Student: The target is a HicB-like antitoxin domain-containing protein from Cyanophyceae.

Target sequence: MKYSILIQWSEEDQVYVASLPEWGKYARTHGETYEEALENAQEVLEDLVYAYQQTQKPLPQPQTLQLA

Starting nanobody, numbered sequentially: QVQLVESGGGSVQAGGSLRLSCAASGRTFGIRLLAWFRQAPGKERENVAVIIKKLGNPYYAESVKGRFTISRDNAKNTVYLQMNSLKPEDTAVYYCAAIALVSSPSEGDELKYYWGQGTQVTVSS

Predicted complex (target, then binder):
Amino acid sequence: MKYSILIQWSEEDQVYVASLPEWGKYARTHGETYEEALENAQEVLEDLVYAYQQTQKPLPQPQTLQLA
Amino acid sequence: QVQLVESGGGSVQAGGSLRLSCAASGRTFGIRLLAWFRQAPGKERENVAVIIKKLGNPYYAESVKGRFTISRDNAKNTVYLQMNSLKPEDTAVYYCAAIALVSSPSEGDELKYYWGQGTQVTVSS
Repeated sequence: MKYSILIQWSEEDQVYVASLPEWGKYARTHGETYEEALENAQEVLEDLVYAYQQTQKPLPQPQTLQLA
Repeated sequence: QVQLVESGGGSVQAGGSLRLSCAASGRTFGIRLLAWFRQAPGKERENVAVIIKKLGNPYYAESVKGRFTISRDNAKNTVYLQMNSLKPEDTAVYYCAAIALVSSPSEGDELKYYWGQGTQVTVSS
């Protein structure tokens, strides 16, 4: 998969938040470490792909890096 | 192995409400996704709503957005479908489904699909 994962520390929640930007503003999970947050995000990505396929929705376009 | 049992179906007039329940039992710790599907007479089974365990926001079919709400009670291993503003077009057999990751030494990790027996919902004019 080529989807983006953004991991940021949340002072409010005291966890690392992993956001999945291609899947919407509120598509995110978390972990107590970078590794846990990444693992949870990868799992959620698999589940999102499955859910879209069951609804026969087109998968979102990956936001790949474009260098100028 | 996961067993799913639906309840709460029945007959209701248009504009009414029903709440479906799906109790999951067995090896439920591997469940990653819970869903409701429905099948009307002469039509293909279609997805209605989905909860992904590690993602907060459910997904809904466009035809039910704003009227149906899927939710989960983790303590009871139960998923619910609250159906409001029901229409005759919502008449169908409603099925609970689960996706679980199952590990085996010989085949590794596999996603397995489990279905309930279905519960009839009938909405009259």

Tutor: All structures and binding outcomes here are computed predictions, and none has been measured.

Student: Which better describes the nanobody's D109R variant: a stronger binder than the starting design, or a weaker one?

Tutor: A stronger one, by prediction, so it becomes the incumbent. D109, in CDR3, has no lasting contact, whereas arginine rests against target E46. Replacing a negative charge with a positive one probably suits this acidic stretch of helix. The nanobody also repositions, bringing its V50 and I52 against target A51, while its K54 loses a backbone hydrogen bond to target T29.

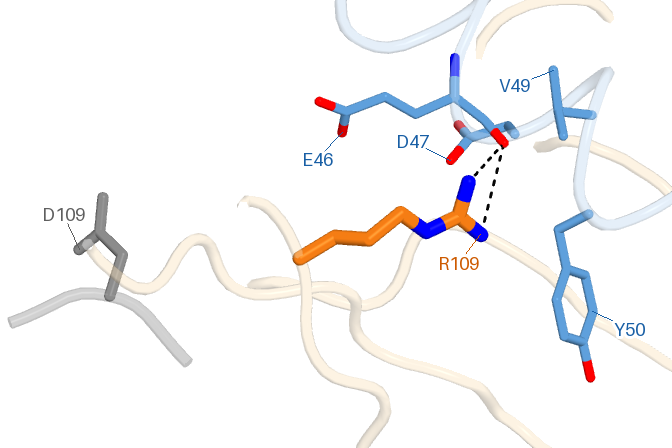
D109R near target E46, D47, V49 and Y50, with the old binder overlaid on the new pose, the old side chain gray, the new orange and target residues blue. The close-ups each come from a single predicted structure, whose polar contacts are dashed; the text goes by what most predictions agree on, which may be fewer bonds.

Student: Does I52R leave the target bound more firmly than the incumbent does?

Tutor: No, far less firmly, in the model. I52, in CDR2, nestles against target D47, L48 and A51, but with arginine no reliable binding arrangement emerges. Despite the nearby aspartate, this spot seems to need a compact, nonpolar side chain.

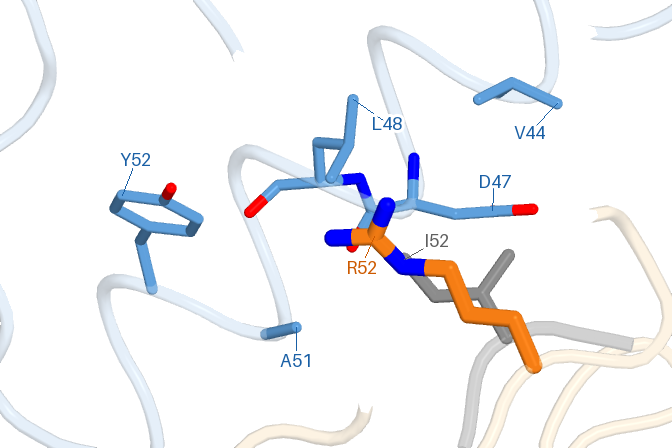
I52R overlaid on the earlier pose, with target V44, D47, L48, A51 and Y52.

Student: Is R32K a gain-of-affinity swap?

Tutor: No, predicted affinity falls sharply. R32, in CDR1, forms salt bridges with target E46 and D47 and a hydrogen bond to the backbone of E43. The lysine variant cannot be placed with confidence. Lysine keeps the charge, but probably cannot serve several partners at once as arginine's broad guanidinium group can.

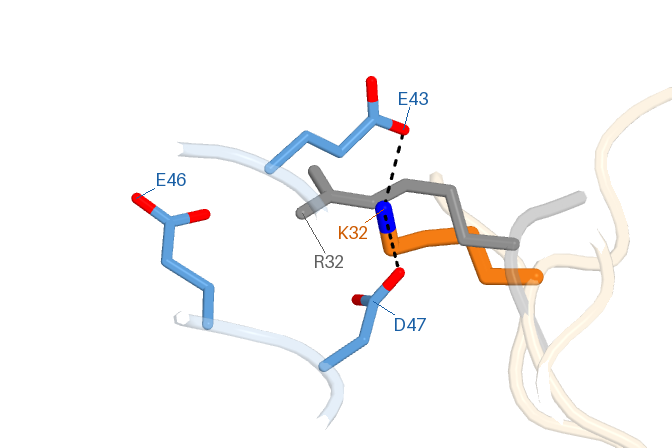
R32K with target E43, E46 and D47.

Student: Is the L101R variant stronger or weaker than the incumbent?

Tutor: It is predicted to be stronger, and joins D109R in the new incumbent. L101, in CDR3, only grazes target D47, while arginine lies against E46 and forms a salt bridge with it. A positive charge seems better matched to these acids than a hydrocarbon side chain.

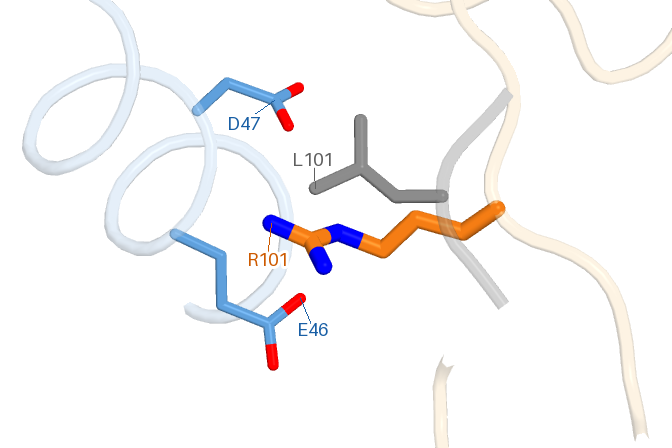
L101R with target E46 and D47.

Student: Would Y113W hold the target more firmly?

Tutor: No, the predicted hold is much weaker. Y113, in CDR3, leans on target Y50 and hydrogen-bonds to it. Tryptophan still touches Y50, but hydrogen-bonds to target Q54 instead. The nanobody shifts, and its L33 loses target D47 and Y50. Contacts appear elsewhere, but the larger ring apparently upsets a better fit.

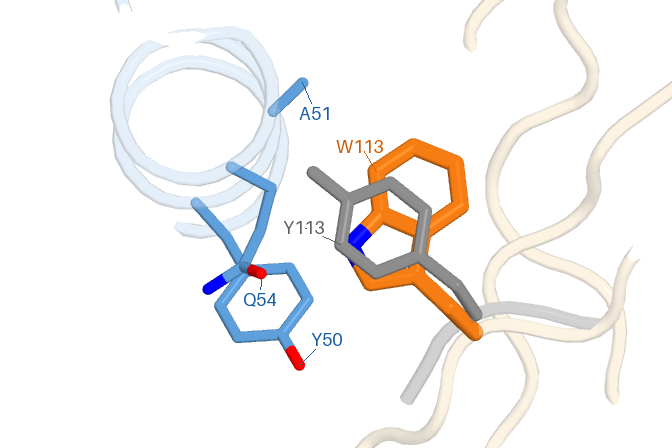
Y113W with target Y50, A51 and Q54, the old binder overlaid on the new pose.

Student: Does L55R improve affinity?

Tutor: No, it greatly reduces computed affinity. L55, in CDR2, sits against target A27, V44 and L48, and arginine leaves the model without a dependable complex. Those three nonpolar side chains offer nothing to compensate a charge, which may explain the loss.

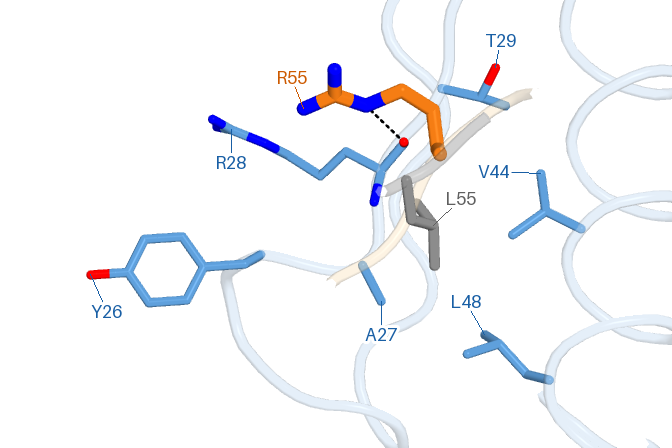
L55R with target Y26, A27, R28, T29, V44 and L48.

Student: Which describes K112E, stronger or weaker?

Tutor: Neither; predicted binding is about equivalent, so the incumbent stays. Neither lysine nor glutamate at this CDR3 position keeps in touch with the target, which suggests that charge matters mainly where it meets a partner.

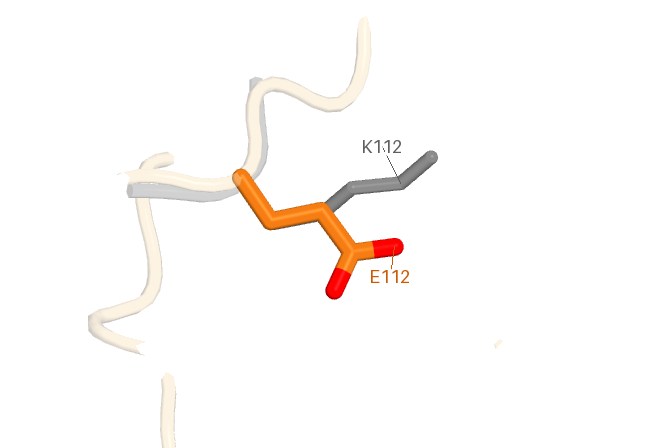
K112E, with no target residue close enough to draw.

Student: I'm curious whether L111N leaves the target more firmly bound.

Tutor: No, far less firmly, according to the prediction. L111, in CDR3, presses against target Y50, and asparagine gives up that contact. Nanobody R32 also loses its hydrogen bond to the backbone of target E43. A small polar amide is probably a poor replacement for leucine against an aromatic ring.

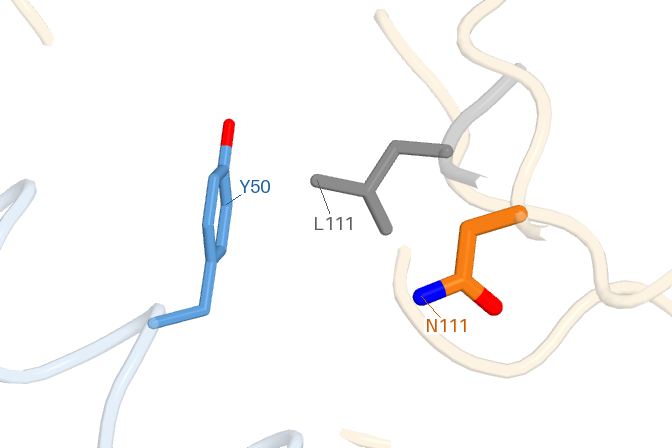
L111N with target Y50.

Student: Is Y59R a gain in affinity?

Tutor: No, it is a large predicted loss. Y59, in CDR2, covers target L48, A51 and Y52. Arginine keeps only L48 of these and adds a hydrogen bond to the backbone of target W23. Nanobody V50 and I52 lose target A51 too. New polar contacts, including a salt bridge from nanobody R32 to target E43, seem unable to replace that hydrophobic coverage.

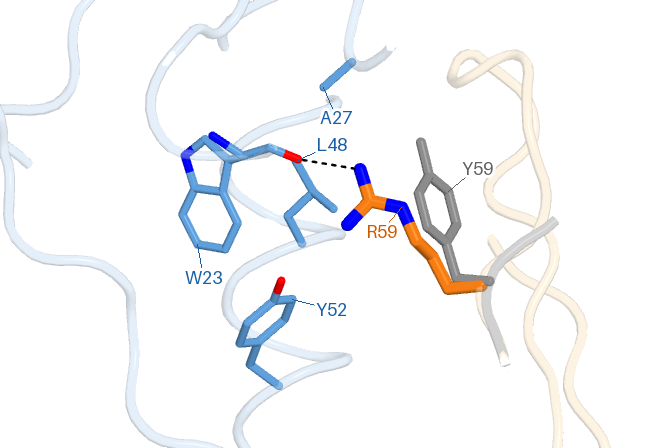
Y59R with target W23, A27, L48 and Y52, the old binder overlaid on the new pose.

Student: Does K53V make a stronger binder or a weaker one?

Tutor: A stronger one in the model, and it is carried forward with D109R and L101R. Neither residue at this CDR2 position engages the target consistently, so contacts don't explain the gain. Valine might steady the loop bearing I52, K54 and L55, but that is conjecture.

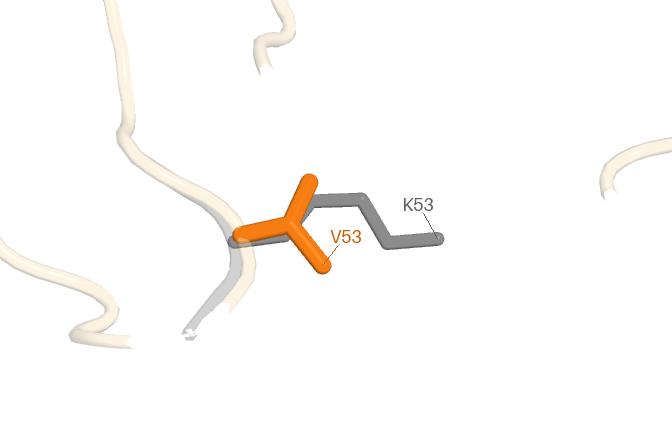
K53V, with no target residue close enough to draw.

Student: Is the target held more firmly with G108P?

Tutor: No, about as firmly, by prediction, so the swap isn't kept. Proline restricts a backbone that glycine leaves flexible, but neither has a persistent target contact here in CDR3, and any stiffening brings no evident benefit.

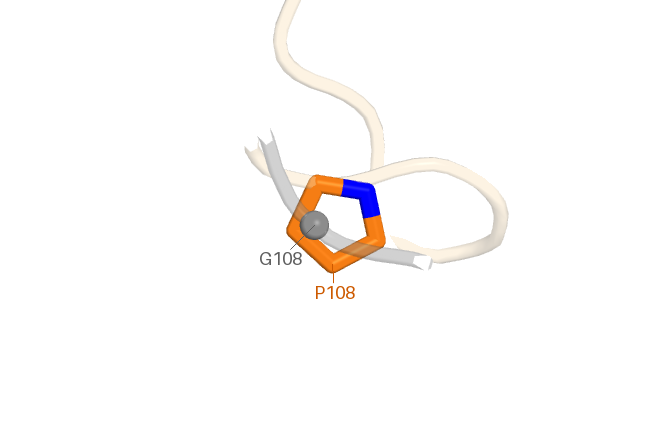
G108P, with no target residue close enough to draw.

Student: Does L33V raise affinity?

Tutor: No, modelled affinity drops steeply. L33, in CDR1, touches target D47 and Y50, and so does valine. However, nanobody L111 loses its contact with Y50, and nanobody Y113 its hydrogen bond to that residue. Leucine's extra length may help organize the cluster around the target's tyrosine.

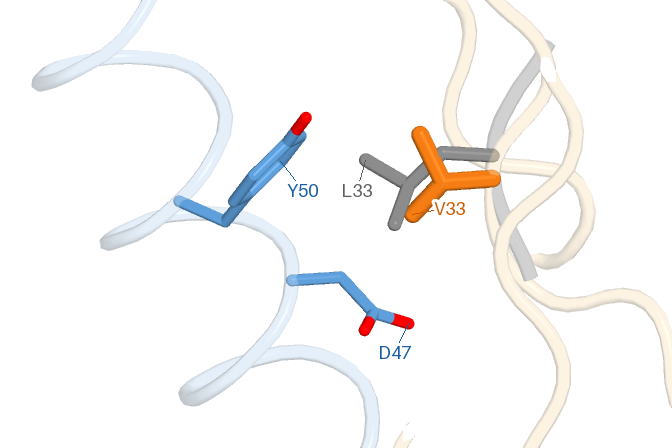
L33V with target D47 and Y50.

Student: Is R109K stronger or weaker than the incumbent?

Tutor: Neither; it is expected to bind about equally, and arginine stays. Both side chains form a salt bridge with target E46. Either positive residue appears sufficient here, unlike at nanobody position 32, where arginine has several partners.

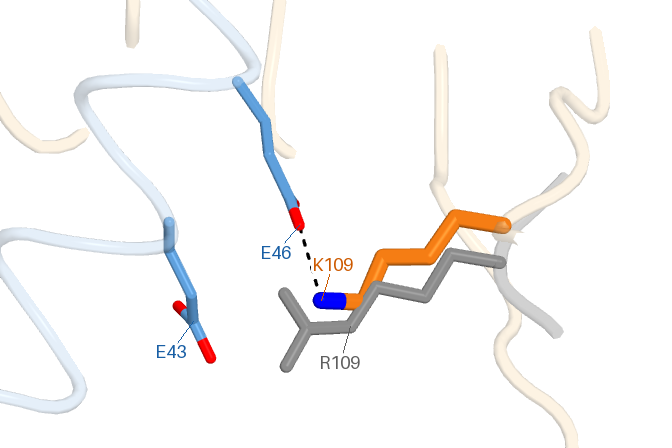
R109K with target E43 and E46.

Student: Would L33N give a firmer hold?

Tutor: No, a much looser one is predicted. Asparagine keeps leucine's contact with target Y50 but loses D47, and nanobody I99 comes away from Y50. Since nonpolar valine also fares badly, the position probably needs leucine's shape as well as its hydrophobicity.

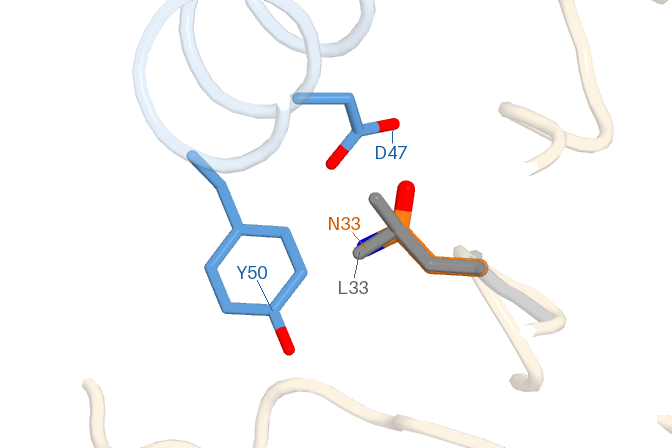
L33N with target D47 and Y50.

Student: Is L55W a gain-of-affinity swap?

Tutor: No, it lowers predicted affinity substantially. Tryptophan retains leucine's contacts with target A27, V44 and L48 and adds L20. But nanobody I52 loses target A51, and nanobody K54 loses target V44. Taken with the arginine result, this suggests a site suited to a medium-sized nonpolar residue, where extra bulk displaces the neighbors.

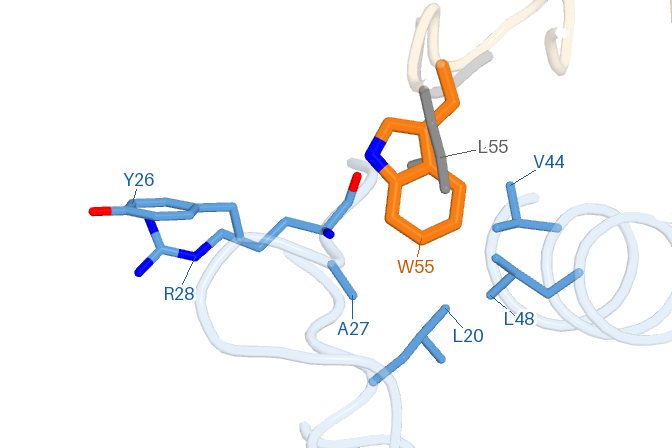
L55W with target L20, Y26, A27, R28, V44 and L48.

Student: Which better describes S106K, stronger or weaker?

Tutor: Neither; computed binding is much the same, and the incumbent stands. Serine and lysine both lack a stable target contact at this CDR3 position, so the added charge seems to find no partner.

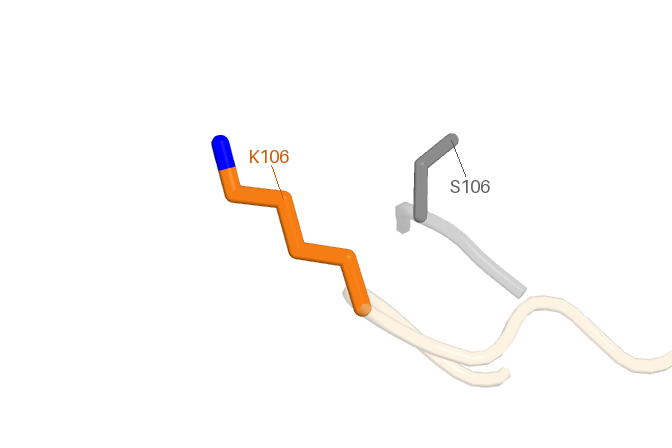
S106K, with no target residue close enough to draw.

Student: Which design is best overall?

Tutor: The one combining K53V, L101R and D109R. It is predicted to bind far better than the starting nanobody, with moderate confidence in the modelled interface.

Its sequence: QVQLVESGGGSVQAGGSLRLSCAASGRTFGIRLLAWFRQAPGKERENVAVIIVKLGNPYYAESVKGRFTISRDNAKNTVYLQMNSLKPEDTAVYYCAAIARVSSPSEGRELKYYWGQGTQVTVSS

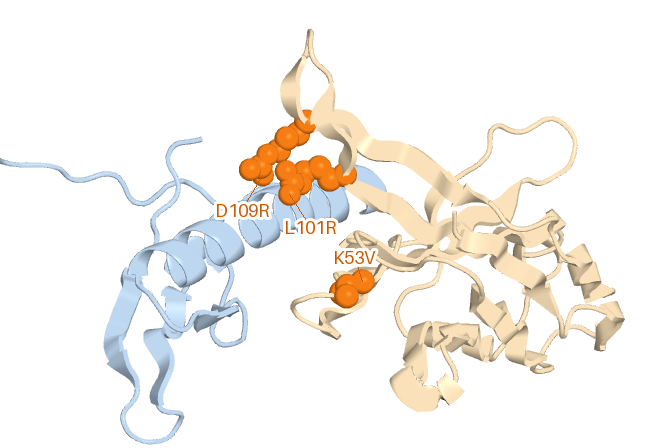
The whole final complex, with the target pale blue, the binder pale orange and side chains that differ from the start as orange spheres.

Student: What does this target want from a binder?

Tutor: The predictions favor positive charge facing the target's acidic E43, E46 and D47. On the nanobody, that means arginine specifically at 32, arginine or lysine at 109, and K54, which pairs with target E43 and hydrogen-bonds to N40. Arginine at 101 is favored too, although its salt bridge is not among the final model's contacts, as is valine at 53, for reasons that remain unclear.

Beside the acids, they favor closely fitted hydrophobic side chains. Nanobody I52, L55 and Y59 together cover target A27, V44, L48, A51 and Y52. Nanobody L33, I99, L111 and Y113 gather around target Y50, with Y113 adding a hydrogen bond.

They argue against arginine at nanobody positions 52, 55 and 59, tryptophan at 55 and 113, asparagine at 33 and 111, and shortening 33 to valine. The swaps tried at 106, 108 and 112 make little difference. The modelled preference is for charge where it reaches an acid, and side chains of the right size on the nonpolar surface alongside.